The target is small ribosomal subunit protein bS20 from unclassified Candidatus Dependentiae.

Target sequence: MANTKSAKKNIRKSEQRRLVNASRRTAVKTSIKKVNVALEAGATKEVAEQLLRTVSAELGRAKSKGTIHRNAAARRMSRLAKKVAGAYATK

Starting nanobody, numbered sequentially along its chain: DVQLVESGGGSVQAGGSLRLSCAASGKTSGIDAMGWFRQAPGKEREGVAAGIVGDDFTYYADSVKGRFTVSLDNAENTVYLQMNSLKPEDTALYYCAAFVILDTPRRPGAVYYYWGQGTQVTVSS

Computed backbone of the complex, before any changes:
Amino acid sequence: MANTKSAKKNIRKSEQRRLVNASRRTAVKTSIKKVNVALEAGATKEVAEQLLRTVSAELGRAKSKGTIHRNAAARRMSRLAKKVAGAYATK
Amino acid sequence: DVQLVESGGGSVQAGGSLRLSCAASGKTSGIDAMGWFRQAPGKEREGVAAGIVGDDFTYYADSVKGRFTVSLDNAENTVYLQMNSLKPEDTALYYCAAFVILDTPRRPGAVYYYWGQGTQVTVSS
């Protein structure tokens, strides 16, 4: 028979996990926004590639923690990397 | 729809300062970033500075680093550009921009912009 204290602790633990996952998803979205903002503002190739490495790290963390499926992470990274490469292809 | 209203432009001597502001109104909840662009006569429009809504990240063009500071007031949906140590080459029409970053299967990584009317900054030597 579960006691009331154990049930309350499980509810707090579940809610805390939900908040951490939301923060991790936000970190991924923000890192992608940084790449896009930098590209649209005319950043150098070096700056864009540094920001892309941050996206890779954030996607890797989200994948390993189960926040995002491995195929979805790979697809997002591939699309963004192609966009960055395309922006500097003629330089 | 989003409307952007710039203010703060004007004429100043080299070495002087100006502060631009741009208030966004309308359906602002979808804005991901705000920033400033400029266009001098006979030149292409160039990015100056930008920030991300809800984050500390800022980007600056190399030509303005250390002299200009961009900041966002999320509560007021307003972006600012503090311009110090102004030079004659900073003379341009300055545009506020708001960015919506779209990432759908059909249009991955697409960016949509809202633009202000522009505010003139003139720096005389």

All structures and binding changes here are computed predictions, and none has been confirmed by measurement.

Trial 1 makes I52Q and Y59I in the binder's CDR2, and predicted binding goes down against the starting design, our first parent. I52 rests against target K33 and K34, which the polar Q52 only grazes. I59 keeps the tyrosine's contacts with target A41 and A43 and adds V37 and A38. Looser packing at 52 may outweigh that gain, but the swaps are not separated.

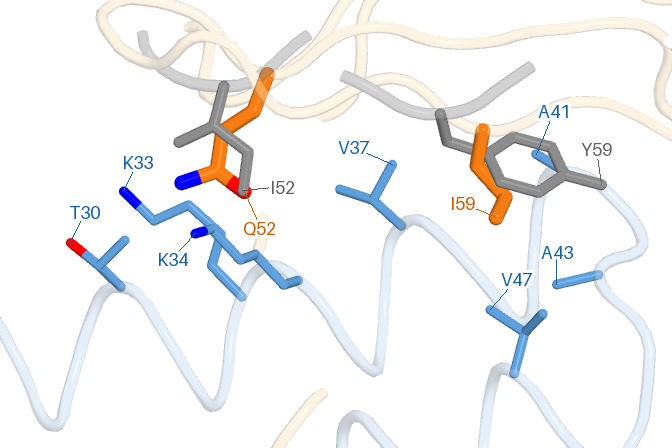
Y59I and I52Q near target K33, K34, V37, A41 and A43, with old side chains gray, new ones orange and target residues blue. Dashes in these pictures mark polar contacts in a single prediction; the text counts only contacts that most of the models share.

Trial 2 evaluates F57Y in CDR2 with T104S in CDR3, which together hurt predicted binding. Y57 lies against target K34 and L51 just as F57 does. T104 has no steady contact, and S104 merely brushes target R79. The contacts do not explain the loss.

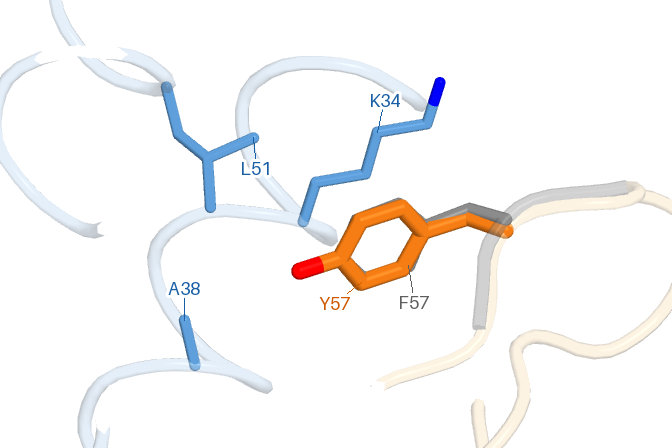
F57Y beside target K34, A38 and L51.

In trial 3, D55N in CDR2 is predicted to reduce affinity. D55 packs against target T30 and forms a salt bridge with K34, whereas N55 hardly reaches either. Binder F57 and Y59 pick up contacts, without making up the difference. Asparagine is nearly the same size as aspartate, so the negative charge is probably what matters.

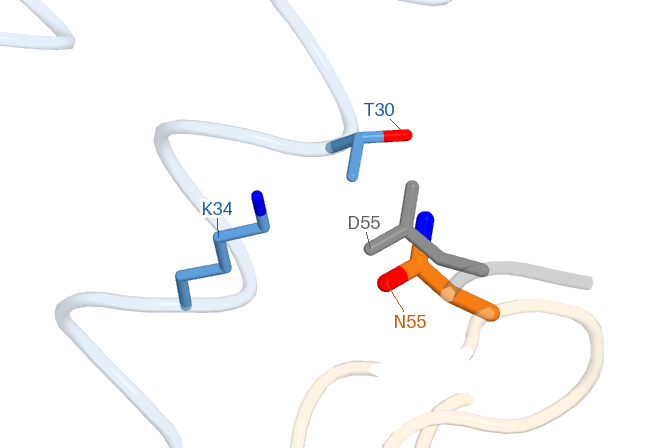
D55N beside target T30 and K34.

In trial 4, the predicted effect of D32G in CDR1 with V111M in CDR3 is strongly negative. In the parent, D32 forms a salt bridge with target K33, and V111 sits against target N36 and E40. Glycine removes the charge and methionine needs more room. The variant cannot be placed reliably on the target, and either swap could be responsible.

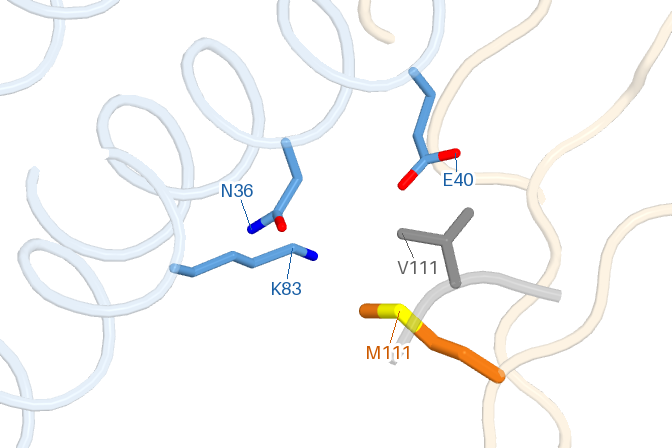
V111M, laid onto the parent's pose, near target N36, E40 and K83.

Trial 5 makes I52L and F57W in CDR2, and predicted binding goes up. L52 keeps the contacts with target K33 and K34, whose long carbon stems offer a nonpolar surface. W57 keeps target K34 and L51 and also reaches V37. Wider hydrophobic coverage is a plausible reason, though neither swap can take the credit alone. Both enter the new parent.

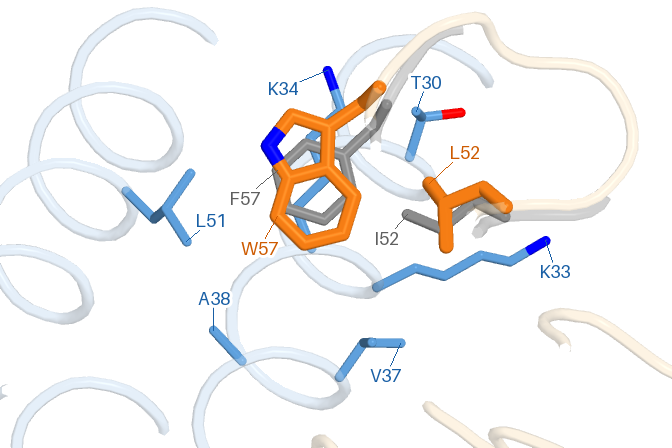
I52L and F57W near target K33, K34, V37 and L51.

Trial 6 evaluates A33M in the binder's CDR1, which badly hurts predicted binding. The alanine makes only glancing contact with target V37, and with methionine there is no trustworthy model of the complex. A light contact need not mean spare room: this position may fit only a small side chain.

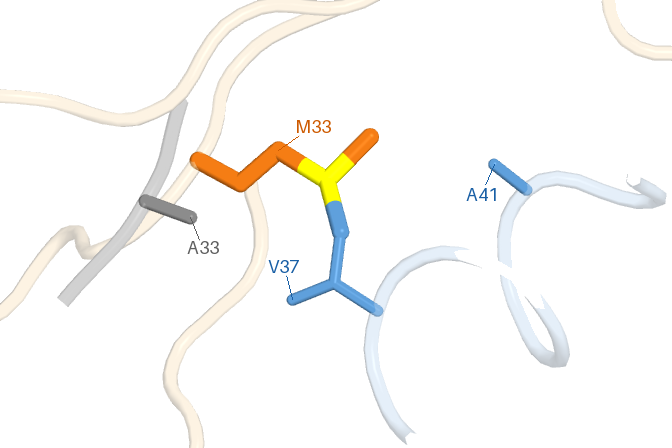
Binder swap A33M near target V37 and A41.

In trial 7, F99R in CDR3 is predicted to enhance affinity. F99 lays a nonpolar ring against the acidic target E40. R99 forms a salt bridge with that glutamate and packs against target V37, which binder L52 now reaches too. Some contacts go, including the salt bridge from binder D103 to target R76, but the charge match at E40 appears to be worth more. The parent now carries I52L, F57W and F99R.

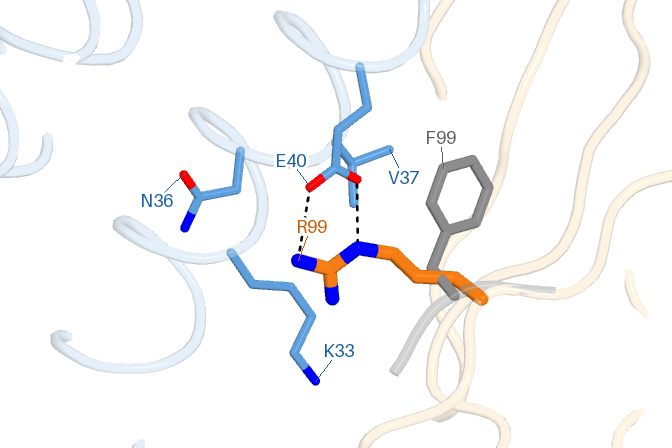
F99R near target K33, N36, V37 and E40.

In trial 8, the predicted effect of binder swaps A33I and W57E is strongly negative. No reliable pose emerges, so we can only reason from the parent. Isoleucine adds bulk where alanine skims target V37, and glutamate puts a charge where tryptophan covers target V37, L51 and the stem of K34. Either could upset the fit.

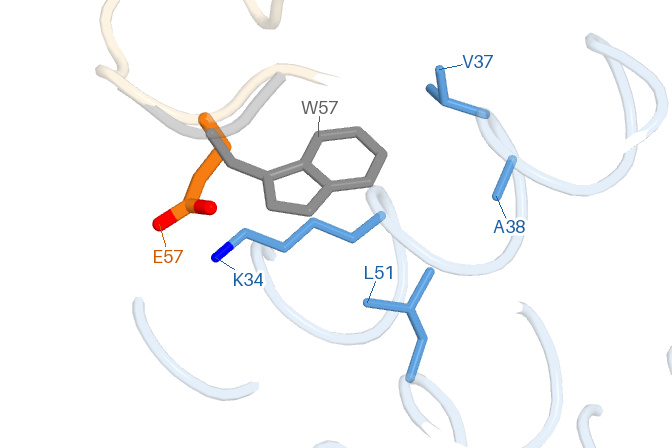
W57E, laid onto the parent's pose, near target K34, V37, A38 and L51.

Trial 9 makes A33E and L52R on the binder, and predicted binding falls steeply. The modelled placement is again uncertain. Both swaps bring larger, charged side chains toward the nonpolar target V37, and R52 would also face the positive K33 and K34 that leucine packs against. Crowding and repulsion are both possible causes.

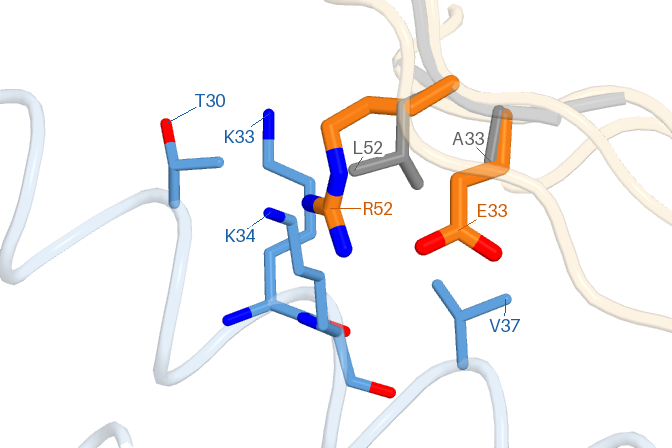
L52R and A33E, laid onto the parent's pose, near target T30, K33, K34 and V37.

Trial 10 evaluates Y59L, which neither helps nor hurts predicted binding. Y59 lies against target A41 and A43, while L59 meets A38 instead. Binder L52 loses target V37, and D55 loses T30. One small nonpolar contact seems able to stand in for another here, but with no gain the parent keeps Y59.

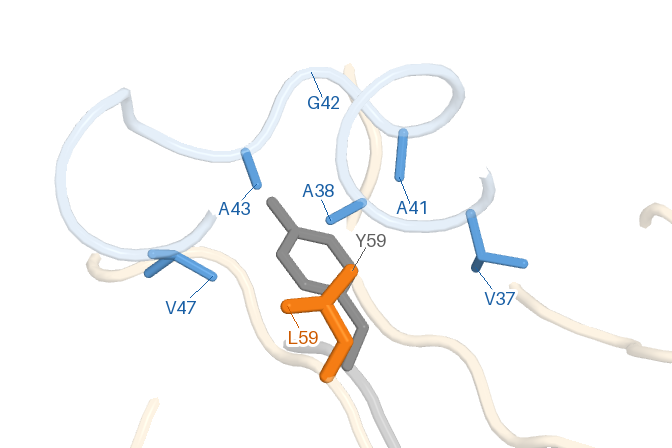
Y59L near target A38, A41, G42 and A43.

In trial 11, R99H with Y113H, both in CDR3, is predicted to reduce affinity. H113 preserves the tyrosine's packing and hydrogen bond with target E40. H99, shorter than arginine and mostly uncharged, loses the salt bridge to E40 and only skims target V37. The contacts point toward position 99, although the pair is tested together.

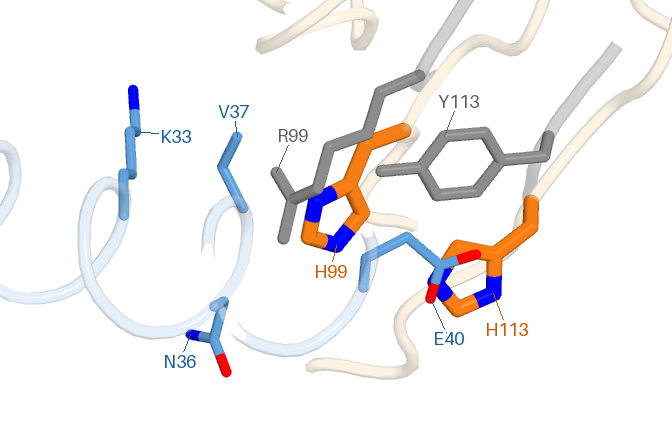
R99H and Y113H near target K33, N36, V37 and E40.

In trial 12, the predicted effect of Y59F with R99M is negative. F59 keeps target A41 and A43, but M99 holds no steady contact, so the salt bridge to target E40 disappears. A backbone hydrogen bond from binder G47 to target A41 also goes, and added CDR3 contacts with target K33, R79 and K83 do not compensate. A long side chain without the charge seems insufficient at 99.

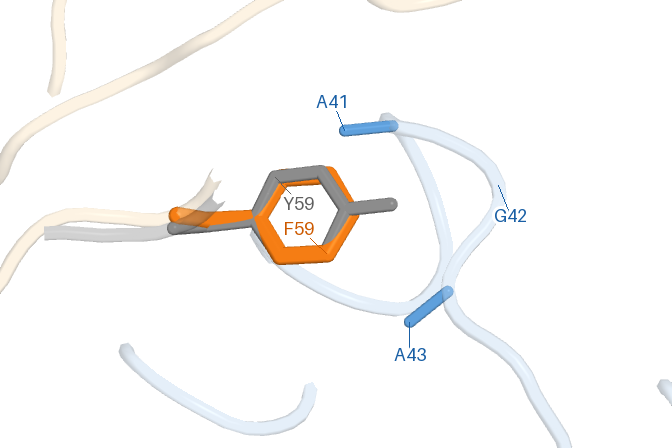
Y59F beside target A41, G42 and A43.

Trial 13 makes L52W and Y59R, and predicted binding drops sharply. The complex cannot be modelled with confidence. Tryptophan may be too large for leucine's place against target K33, K34 and V37, while arginine brings a charge to target A41 and A43, which offer it no partner side chain.

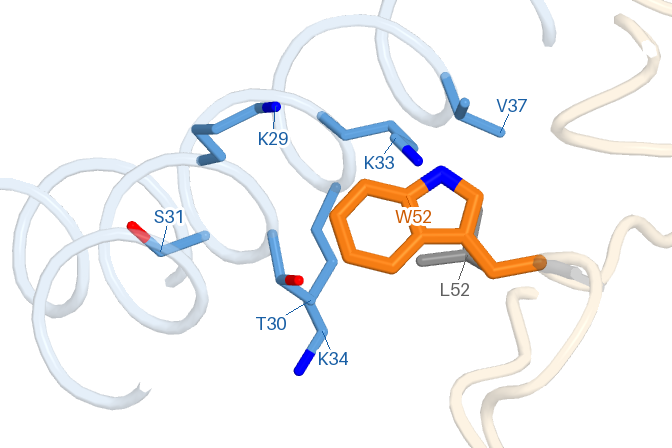
L52W, laid onto the parent's pose, near target T30, K33, K34 and V37.

Trial 14 evaluates L52R with W57Y, which greatly hurts predicted binding. Arginine would again face the two target lysines, and tyrosine offers a smaller ring to target K34, V37 and L51. As in trial 9, which shares L52R, no dependable pose is found. That casts suspicion on the arginine without isolating it.

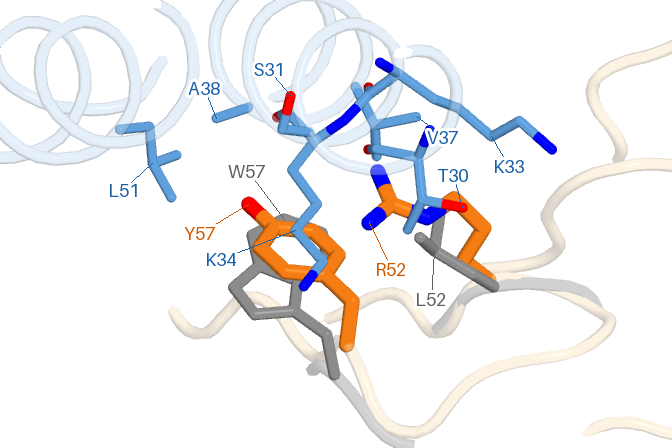
L52R and W57Y, laid onto the parent's pose, near target K33, K34, V37 and L51.

In trial 15, L52F with Y59F is predicted to reduce affinity severely. Both swaps are nonpolar, yet the binder has no convincing placement. F59 only removes a hydroxyl near target A41 and A43, whereas F52 sets a broad, rigid ring where leucine meets target K33, K34 and V37.

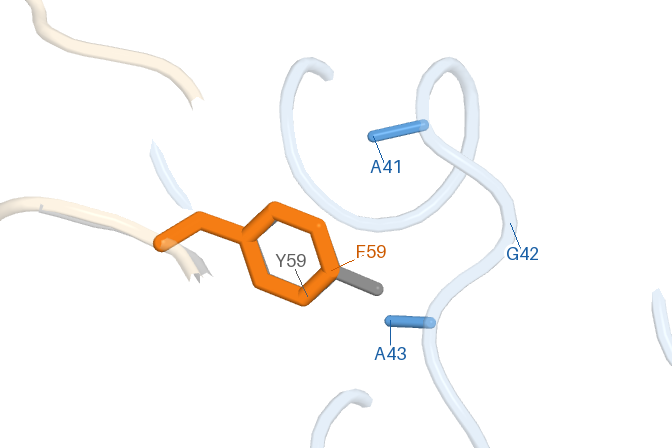
Y59F, laid onto the parent's pose, near target A41, G42 and A43.

In trial 16, the predicted effect of Y59F alone is neutral. The ring still lies against target A41 and A43, so the hydroxyl appears dispensable. This helps us read two earlier pairs: the losses in trials 12 and 15 probably come from R99M and L52F, respectively. The parent keeps Y59.

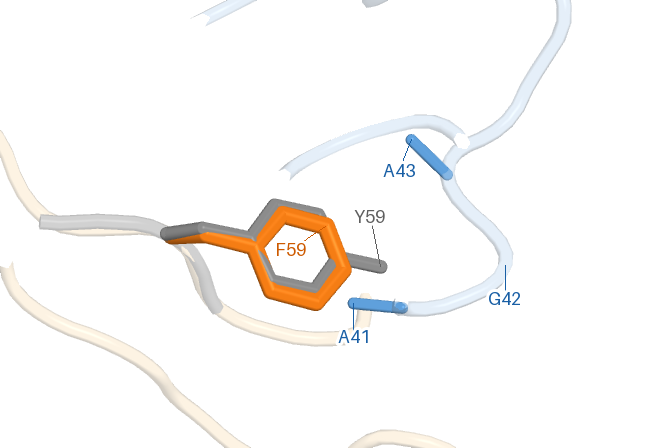
Y59F with target A41, G42 and A43.

Trial 17 makes D32L and Y113I, and predicted binding goes down a long way. L32 cannot form aspartate's salt bridge and just grazes target K33. I113 cannot make tyrosine's hydrogen bond and scarcely meets target E40. The binder shifts, with R99 leaving target V37 and packing against E40. Two polar anchors go at once, so their separate shares are unknown.

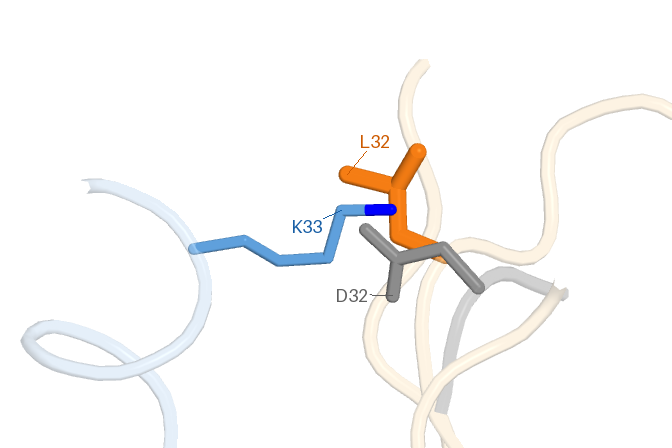
D32L beside target K33.

Trial 18 evaluates W57Y with Y59M, which hurts predicted binding heavily. No credible pose results. The pair shrinks the ring over target K34, V37 and L51 and replaces the ring over A41 and A43 with a flexible chain. Since position 59 tolerates leucine and phenylalanine, losing W57 is the likelier cause, though this remains an inference.

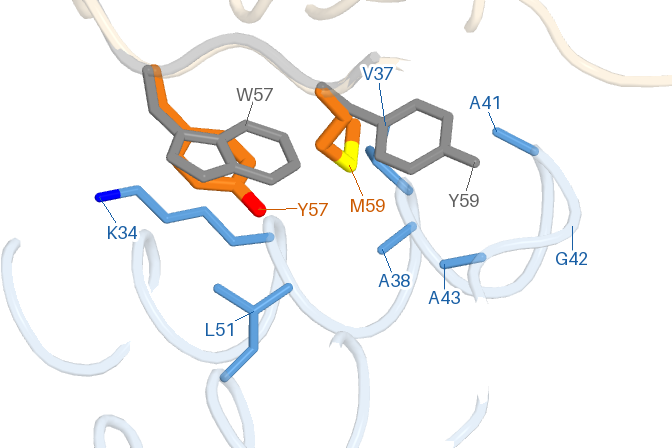
W57Y and Y59M, laid onto the parent's pose, near target K34, V37, A41, A43 and L51.

The best design overall is the parent established in trial 7, carrying I52L, F57W and F99R. It is predicted to bind far better than the starting nanobody, and its interface is modelled with confidence.

Final sequence: DVQLVESGGGSVQAGGSLRLSCAASGKTSGIDAMGWFRQAPGKEREGVAAGLVGDDWTYYADSVKGRFTVSLDNAENTVYLQMNSLKPEDTALYYCAARVILDTPRRPGAVYYYWGQGTQVTVSS

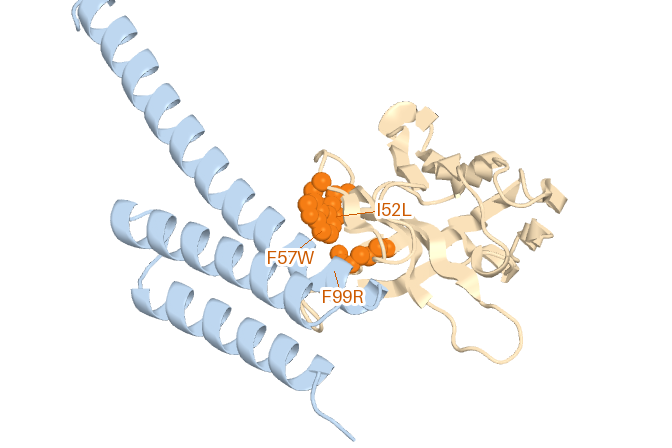
The whole final complex, with the target pale blue, the binder pale orange and the side chains that differ from the start as orange spheres.

For this target, the predictions favor nonpolar packing around its helical residue V37, flanked by matched charges. On the binder, that means a medium aliphatic side chain at 52 and a large aromatic at 57, with leucine and tryptophan the best pair tried. They favor acidic D55 opposite target K34 and, on evidence from paired swaps only, D32 opposite target K33. Target E40 is best met by a long, positive side chain at binder position 99, with a hydrogen-bonding partner such as Y113 alongside. Binder position 59, near the target's alanines, is more forgiving and accepts tyrosine, phenylalanine or leucine.

The predictions argue against enlarging binder A33 or removing the charge at 32, 55 or 99. They also disfavor polar, charged or aromatic residues at 52 and anything smaller than tryptophan at 57, although every swap at those two positions came paired with another.